# Fitting an antibody to an oily helix with charged edges

This site asks a binder to do two kinds of chemistry at once. Methionine and leucine on a helix join neighboring hydrophobic side chains in an oily patch, while glutamates, a lysine and a polar loop lie close by. Covering the patch releases water, but covering the polar groups is costly unless they receive new partners.

The target is a magnesium transporter from Methylophaga, possibly a single domain of it, and the binder is an antibody Fv. All structures and binding changes here come from computer prediction, with no laboratory measurement.

Target sequence: MIFLIFTEEGLLEAAEEIEQHQASVWINPTLENNTVIENLSKAGCAISVLLDEIDANNEKAVMQALTHVESQTTDTEIYVELS

Starting Fv: VH: EVQLVQSGAEVKKPGESLKISCKGSGYDFTKYIIGWVRQMPGKGLEWMGIILPAYGFTRYSPSFQGQVTISADKSITTAYLQWSSLKASDTAMYYCARVPYLLDDYSMHWGQGTLVTVSS VL: DIVMTQTPLSSPVTLGQPASISCRSSQSLDDNPDQSSLYWLQQRPGQPPRLLIYEASNRYSGVPDRFSGSGAGTDFTLKISRVEAEDVGVYYCMQSLFWPRTFGGGTKVEIK

Predicted complex (target, then binder):
Amino acid sequence: MIFLIFTEEGLLEAAEEIEQHQASVWINPTLENNTVIENLSKAGCAISVLLDEIDANNEKAVMQALTHVESQTTDTEIYVELS
Amino acid sequence: EVQLVQSGAEVKKPGESLKISCKGSGYDFTKYIIGWVRQMPGKGLEWMGIILPAYGFTRYSPSFQGQVTISADKSITTAYLQWSSLKASDTAMYYCARVPYLLDDYSMHWGQGTLVTVSS
Amino acid sequence: DIVMTQTPLSSPVTLGQPASISCRSSQSLDDNPDQSSLYWLQQRPGQPPRLLIYEASNRYSGVPDRFSGSGAGTDFTLKISRVEAEDVGVYYCMQSLFWPRTFGGGTKVEIK
Repeated sequence: MIFLIFTEEGLLEAAEEIEQHQASVWINPTLENNTVIENLSKAGCAISVLLDEIDANNEKAVMQALTHVESQTTDTEIYVELS
Repeated sequence: EVQLVQSGAEVKKPGESLKISCKGSGYDFTKYIIGWVRQMPGKGLEWMGIILPAYGFTRYSPSFQGQVTISADKSITTAYLQWSSLKASDTAMYYCARVPYLLDDYSMHWGQGTLVTVSS
Repeated sequence: DIVMTQTPLSSPVTLGQPASISCRSSQSLDDNPDQSSLYWLQQRPGQPPRLLIYEASNRYSGVPDRFSGSGAGTDFTLKISRVEAEDVGVYYCMQSLFWPRTFGGGTKVEIK
């Protein structure tokens, strides 16, 4: 299972589920040093950082990020943060 | 040839459930967004929400969040729009539309529409 | 939500004369690098919408060259150089840069 997360609020809302699934997480660069991410990494979740900052309200950018994540995995379950 | 074929017109009473369908053919169903658009009688167009069938990723316009459910079945290349309890104000024409989410593809295809009439 | 304001609401035109439809967005629709996420749709009476113009100025396949789109930022225009009987209908601008996607209120083109 993969989580695509853009905001700190979205990260906080999903954190428990991410850890329970031992999921891979793709995050915006500004979240890289967030303490929740540190905790998830310590708990064994894989962390990947997007190349560019994605505005969750920019539909084109969100869809492009999803396409990129899709190209990097064979996993068929991808959760995308809604904003 | 890309086609979106919607289910037939519906006449319903308030409080009833309804699920209408949009079957896509002639393309890779997993490579495009399907959106649902409402047109109330004599009114303009409004996006209700979208689905990317590959992952079941859905987004709803705020005024439709919690009011409808959008889903898809990849095995039969069909998207759905669903109400648990219809209201008279749900009387409208409902279109499905296929839109691209990849760069350099600007195509857009529309279903023929499904008229839903909700009256006592 | 991005508000799309169309003017006029109704455009009665004499057959063979030009029509011009304006669309203004509440935020810039400029898309990097030099594209605008602005679309023009036509809805003929009793029919579903169809795409006329994508990315503000590009005619979609099969659209006659009497239709042209222009504009950038927040201000966009659809022009019909010579209105024909088949052009009767309602025209919508639509933005797809920001969620939710939003339409303008529509402009009815009719022959007077």

Numbering runs sequentially along each chain. Binder residues are always marked heavy or light, and unmarked residues belong to the target. Each mutant is made from, and compared with, the best design so far, called the parent.

## The hydrophobic patch and the light-chain edge

The first mutant is heavy F57V, in CDR-H2, where the phenylalanine lies against M63, V80 and L82. It is predicted to bind better and becomes the parent. Valine keeps the L82 contact, and heavy L52 now reaches M63. The smaller side chain may let the loop settle more comfortably on the patch.

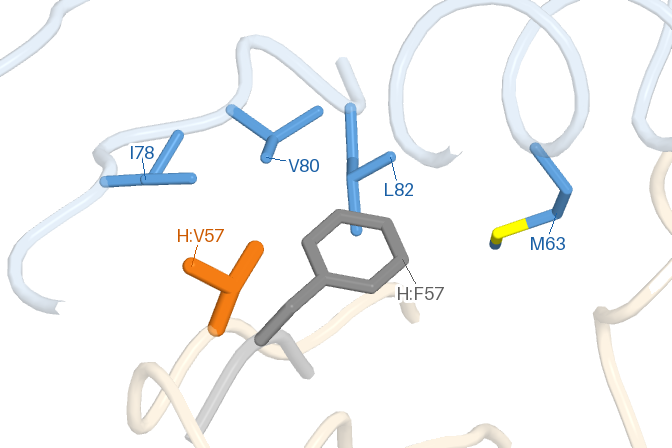
Heavy F57V beside M63, I78, V80 and L82, with the old side chain gray, the new one orange and target residues blue. The close-ups each come from a single predicted structure, whose polar contacts are dashed; the text counts only contacts that most of the models share.

Light D31Y/F98Y replaces a CDR-L1 aspartate that forms a salt bridge with K60 and a CDR-L3 phenylalanine that rests on N58. The pair outperforms the parent in silico and is carried forward. Light Y31 lies against K60, and light Y98 stays on N58. A ring can cover lysine's hydrocarbon stem, and a hydroxyl suits a polar rim, so either swap could be responsible.

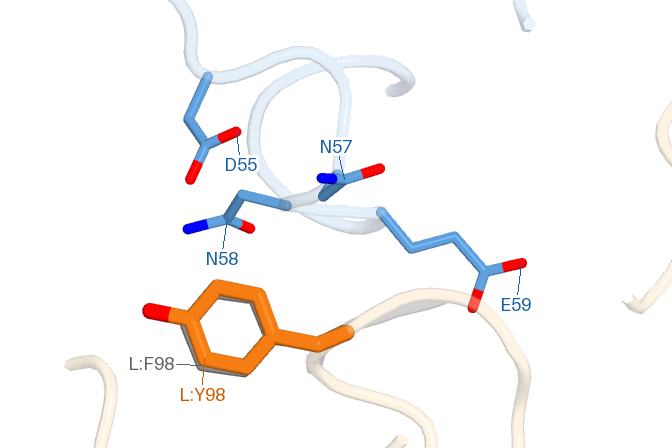
Light F98Y with D55, N57, N58 and E59.

Heavy V57F with light L97A restores the phenylalanine where valine now touches V80 and L82, and shortens a leucine that contacts K60 and makes a backbone hydrogen bond with E59. The result is a large predicted loss. The model cannot place this mutant confidently on the target. The reversal probably contributes, and lost packing on K60 may add to it.

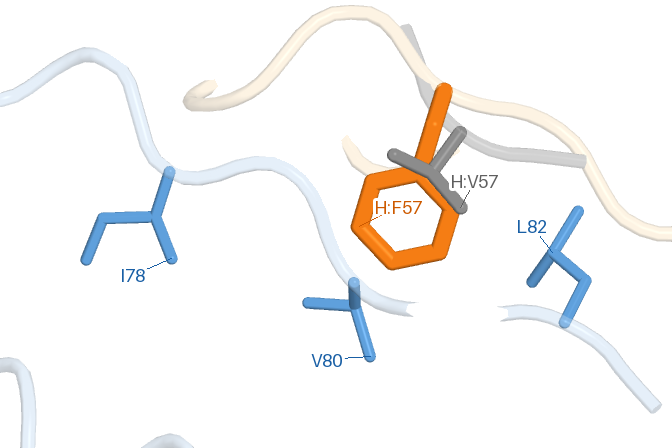
Heavy V57F facing I78, V80 and L82.

Light L97K changes only that leucine, with its K60 contact and backbone bond to E59. This mutant ranks far worse, and no reliable complex emerges. Lysine could make the same backbone bond, so the likely trouble is its side chain, which puts positive charge beside K60.

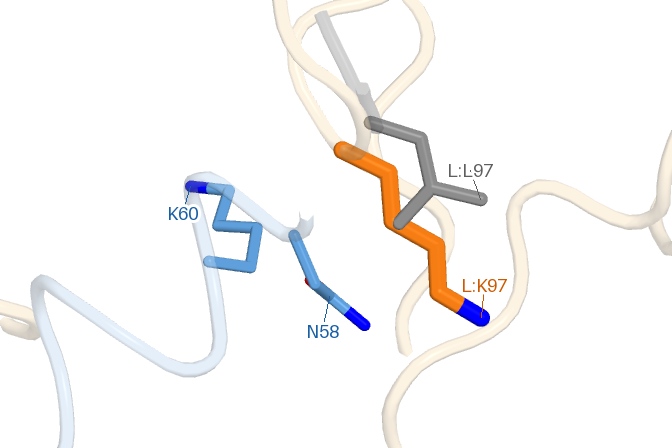
Light L97K near N58 and K60.

## The helix face and its flanks

Heavy I33Y with light Y98Q alters the CDR-H1 isoleucine on M63 and the tyrosine on N58. By the model, this mutant is much less likely to bind. Its placement is too uncertain to read contacts from. Tyrosine may crowd M63, or glutamine may cover N58 less well than a ring does.

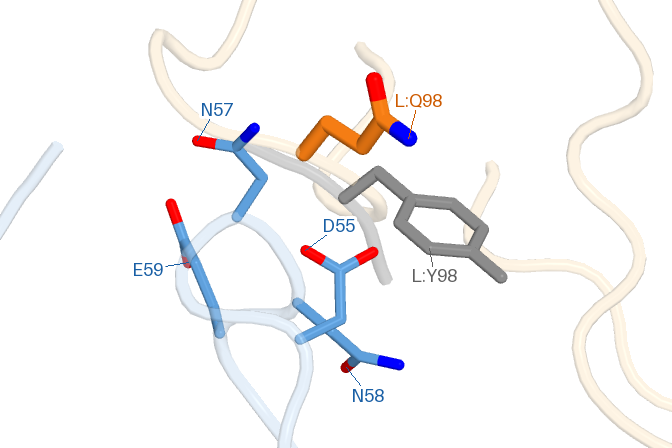
Light Y98Q alongside D55, N57, N58 and E59.

Heavy Y55N with light R101S involves both ends of the helix. The tyrosine touches L66 and I78 and hydrogen-bonds to E70, while the arginine forms a salt bridge with E59. Predicted binding is far worse, with no dependable bound structure. Both glutamates may lose a partner, though the two effects cannot be separated.

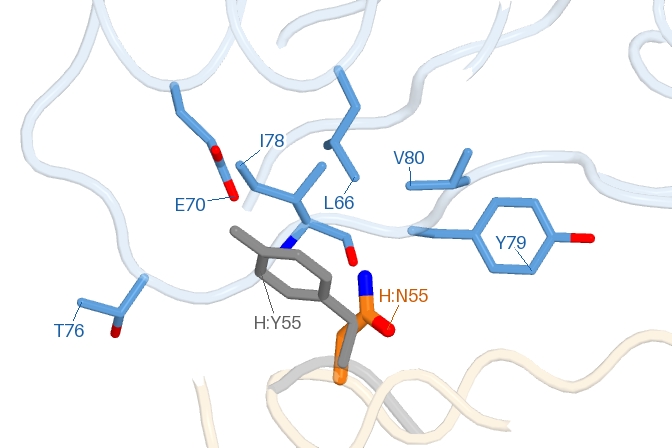
Heavy Y55N, laid onto the parent's pose, with L66, E70, T76 and I78.

Heavy V57W with light Y31T replaces the valine on V80 and L82 and the tyrosine on K60. It underperforms in silico. Tryptophan adds an M63 contact and a hydrogen bond to the V80 backbone, and threonine still touches K60. However, heavy R59 loses its bonds to N57 and the L82 backbone, and heavy L103 leaves K60. The large ring may gain its contacts at its neighbors' expense, although the threonine could also matter.

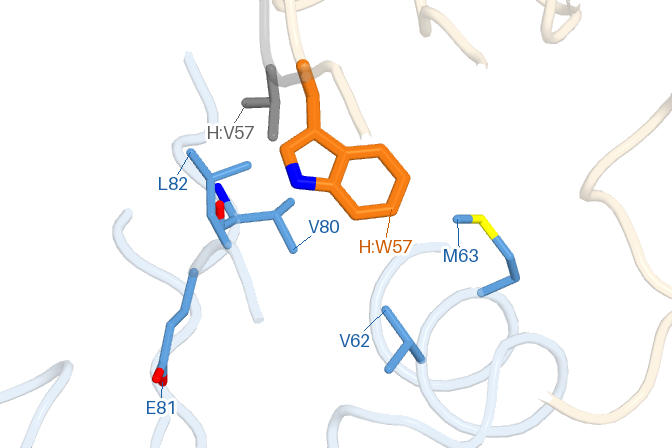
Heavy V57W among V62, M63, V80, E81 and L82.

## The target's exposed backbone

Heavy T58V/R59M changes a threonine that grazes L82 and an arginine with several partners. That arginine lies on L82 and hydrogen-bonds to N57 and the backbones of A56 and L82. The mutant ranks far worse, and the model finds no convincing way to dock it. Methionine's side chain cannot donate hydrogen bonds, which plausibly accounts for much of the loss.

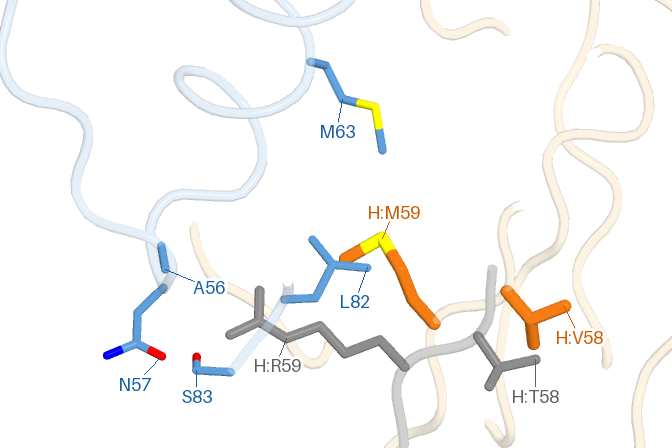
Heavy T58V/R59M with A56, N57, M63, L82 and S83.

Heavy R59W with light L97A swaps the same arginine, together with the leucine against K60. The predicted loss is large, and the binding geometry is unresolved. Tryptophan's single side-chain donor is unlikely to replace arginine's network, but the alanine may share the blame.

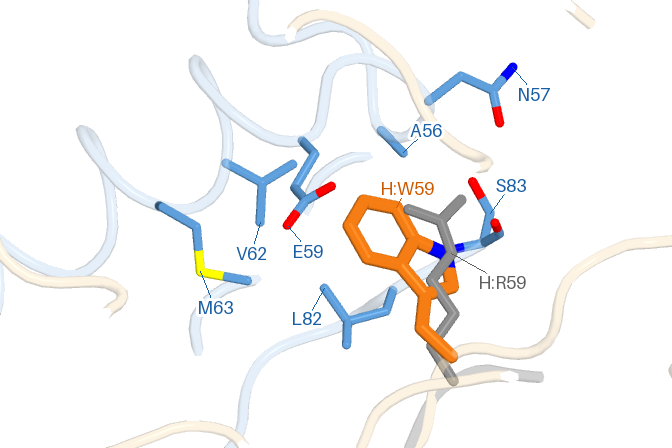
Heavy R59W near A56, N57, E59, M63 and L82.

## In and around the CDR3 loops

Heavy D28T/V99T changes one residue in CDR-H1 and one in CDR-H3, neither in steady contact with the target. The mutant is predicted to bind far better and becomes the parent. Neither threonine makes a lasting contact either, but heavy Y101 gains one with T67. A change in loop conformation is possible, though the contacts do not explain so large a gain or show which swap supplies it.

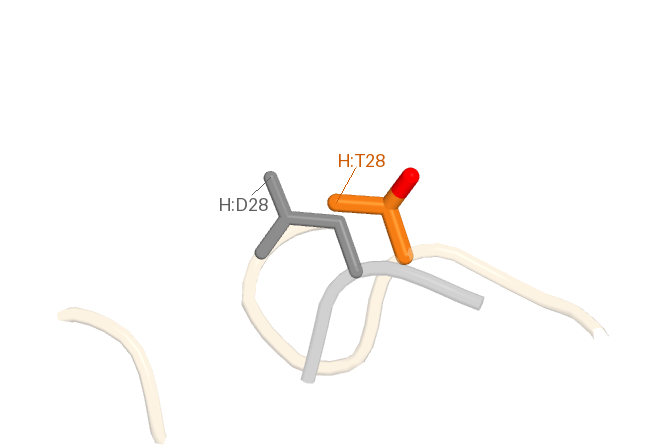
Heavy D28T, with no target residue close enough to draw.

Light Y31E/L97N replaces two residues that lie against K60, the second also bonded to the E59 backbone. The model rates this mutant less likely to bind. The backbone bond survives, but both K60 contacts disappear, and heavy Y101 leaves T67. Glutamate forms no steady salt bridge, which suggests that packing serves these positions better than an opposite charge alone.

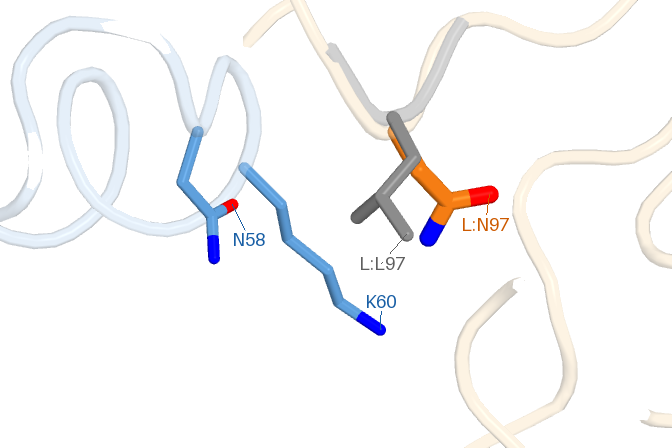
Light L97N beside N58 and K60.

## Hydrogen bonds at E70

Heavy R59Y/Y101F exchanges the arginine bonded to A56, N57 and L82, and removes the hydroxyl from a tyrosine that spans M63, L66, T67 and E70 and hydrogen-bonds to E70. It underperforms by a wide margin in silico. Heavy Y59 touches L82 and bonds to the V80 backbone instead, while heavy F101 keeps only M63 and L66. Heavy V57 loses L82, although light W99 gains it and light Y98 reaches N57. The new contacts apparently cannot repay the hydrogen bonds lost at the two sites.

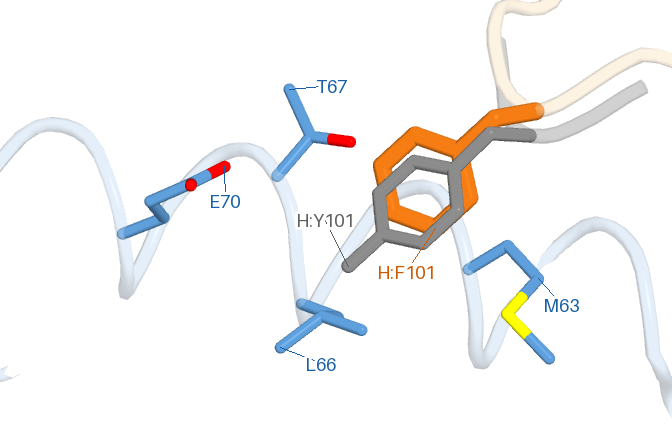
Heavy Y101F against M63, L66, T67 and E70.

Heavy Y55A shortens the other tyrosine bonded to E70, which also covers L66 and I78. This single swap brings a large predicted loss. Alanine touches only Y79, and heavy Y101 loses T67. The tyrosine seems to anchor this end of the interface, with its ring on the hydrophobic surface and its hydroxyl on the acid.

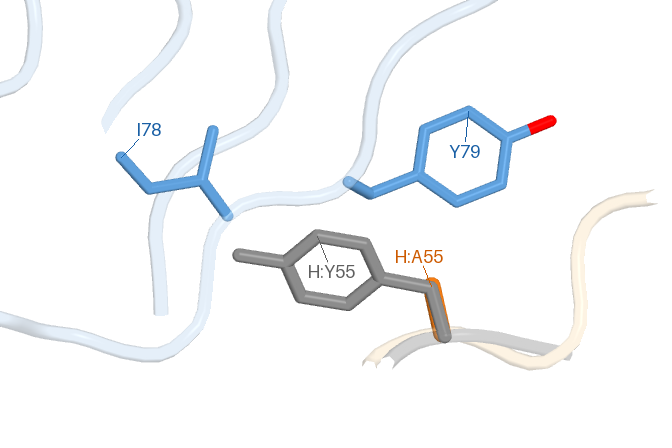
Heavy Y55A, with the parent laid onto the new pose, near I78 and Y79.

## Around N58, E59 and K60

Heavy T58F with light S96Y puts rings in place of small residues that only brush L82 and E59, respectively. The mutant ranks far worse. Light Y96 now presses on E59, while heavy F58 still hardly reaches L82. Heavy R59 trades its L82 backbone bond for a bond to S83, and heavy L52 loses M63. Added bulk probably displaces contacts that already fit.

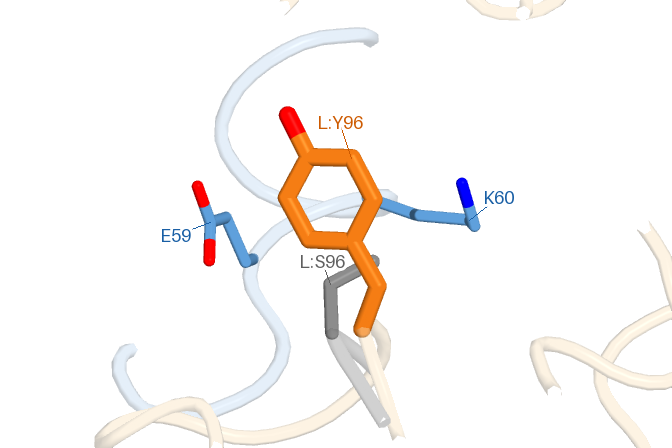
Light S96Y next to E59 and K60.

Heavy I33R with light Y39L changes the isoleucine on M63 and a tyrosine at the fringe of K60. It is predicted to bind far worse and yields no trustworthy complex. Burying a long, charged side chain against methionine is a likely cost, though the light-chain swap is not tested alone.

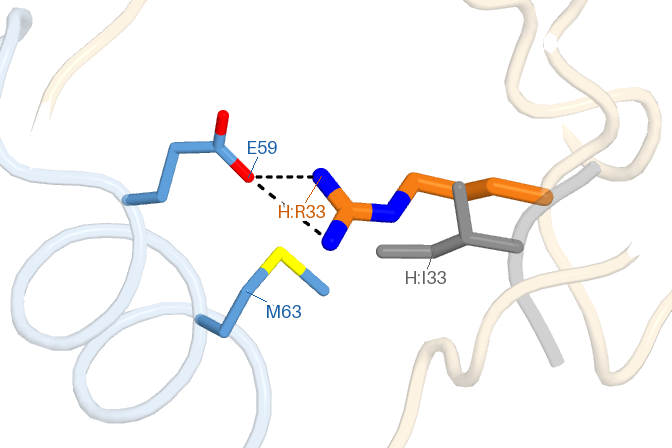
Heavy I33R with E59 and M63.

Light Y98H replaces the ring resting on N58. The result is a predicted loss. Histidine only skims N57, and heavy Y101 loses its M63 contact. The smaller, more polar ring seems to cover this loop less well.

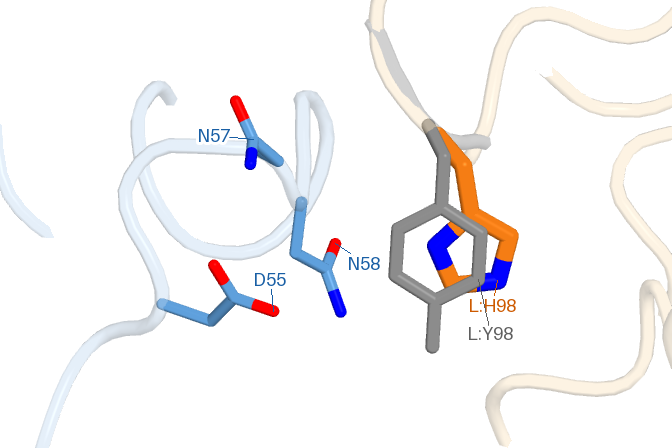
Light Y98H near D55, N57 and N58.

## What this target wants

The best design carries heavy D28T/F57V/V99T and light D31Y/F98Y. It ranks far better than the start, and its interface is predicted with confidence.

Final Fv: VH: EVQLVQSGAEVKKPGESLKISCKGSGYTFTKYIIGWVRQMPGKGLEWMGIILPAYGVTRYSPSFQGQVTISADKSITTAYLQWSSLKASDTAMYYCARTPYLLDDYSMHWGQGTLVTVSS VL: DIVMTQTPLSSPVTLGQPASISCRSSQSLDYNPDQSSLYWLQQRPGQPPRLLIYEASNRYSGVPDRFSGSGAGTDFTLKISRVEAEDVGVYYCMQSLYWPRTFGGGTKVEIK

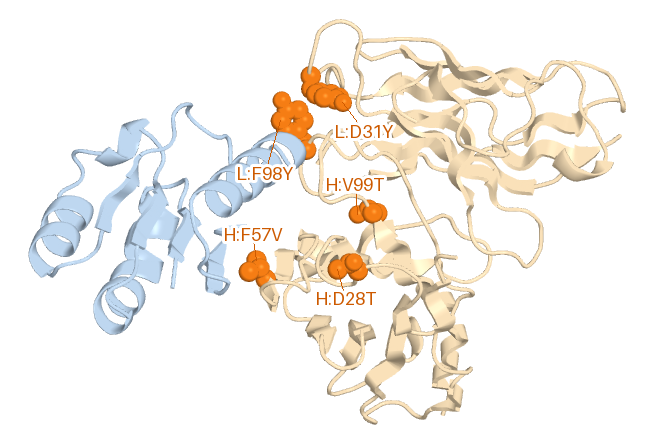
The final complex, with the target pale blue, the binder pale orange and side chains that differ from the start as orange spheres.

On the hydrophobic patch, the predictions favor aliphatic side chains: heavy I33 and heavy L52 on M63, and a compact heavy V57 on L82. Beside them, heavy Y55 and heavy Y101 combine ring packing with hydrogen bonds to E70. Of these two, only heavy Y55 is tested alone.

At the polar edge, the favored design keeps heavy R59 as a multiple hydrogen-bond donor, light R101 paired with E59, and light E55 paired with K60. Light Y31, light L97 and heavy L103 provide uncharged packing around K60, and light Y98 covers N58. The backbones of light L97 and light W99 bond to those of E59 and N57. Away from direct contact, the threonines at heavy 28 and 99 are favored as a pair.

The predictions argue against lysine at light 97, histidine at light 98, alanine at heavy 55 and large rings at heavy 57. With less certainty, because the swaps come in pairs, they also discourage replacing heavy R59 or adding bulk at heavy 33, heavy 58 and light 96. A new contact should always be weighed against those that disappear elsewhere.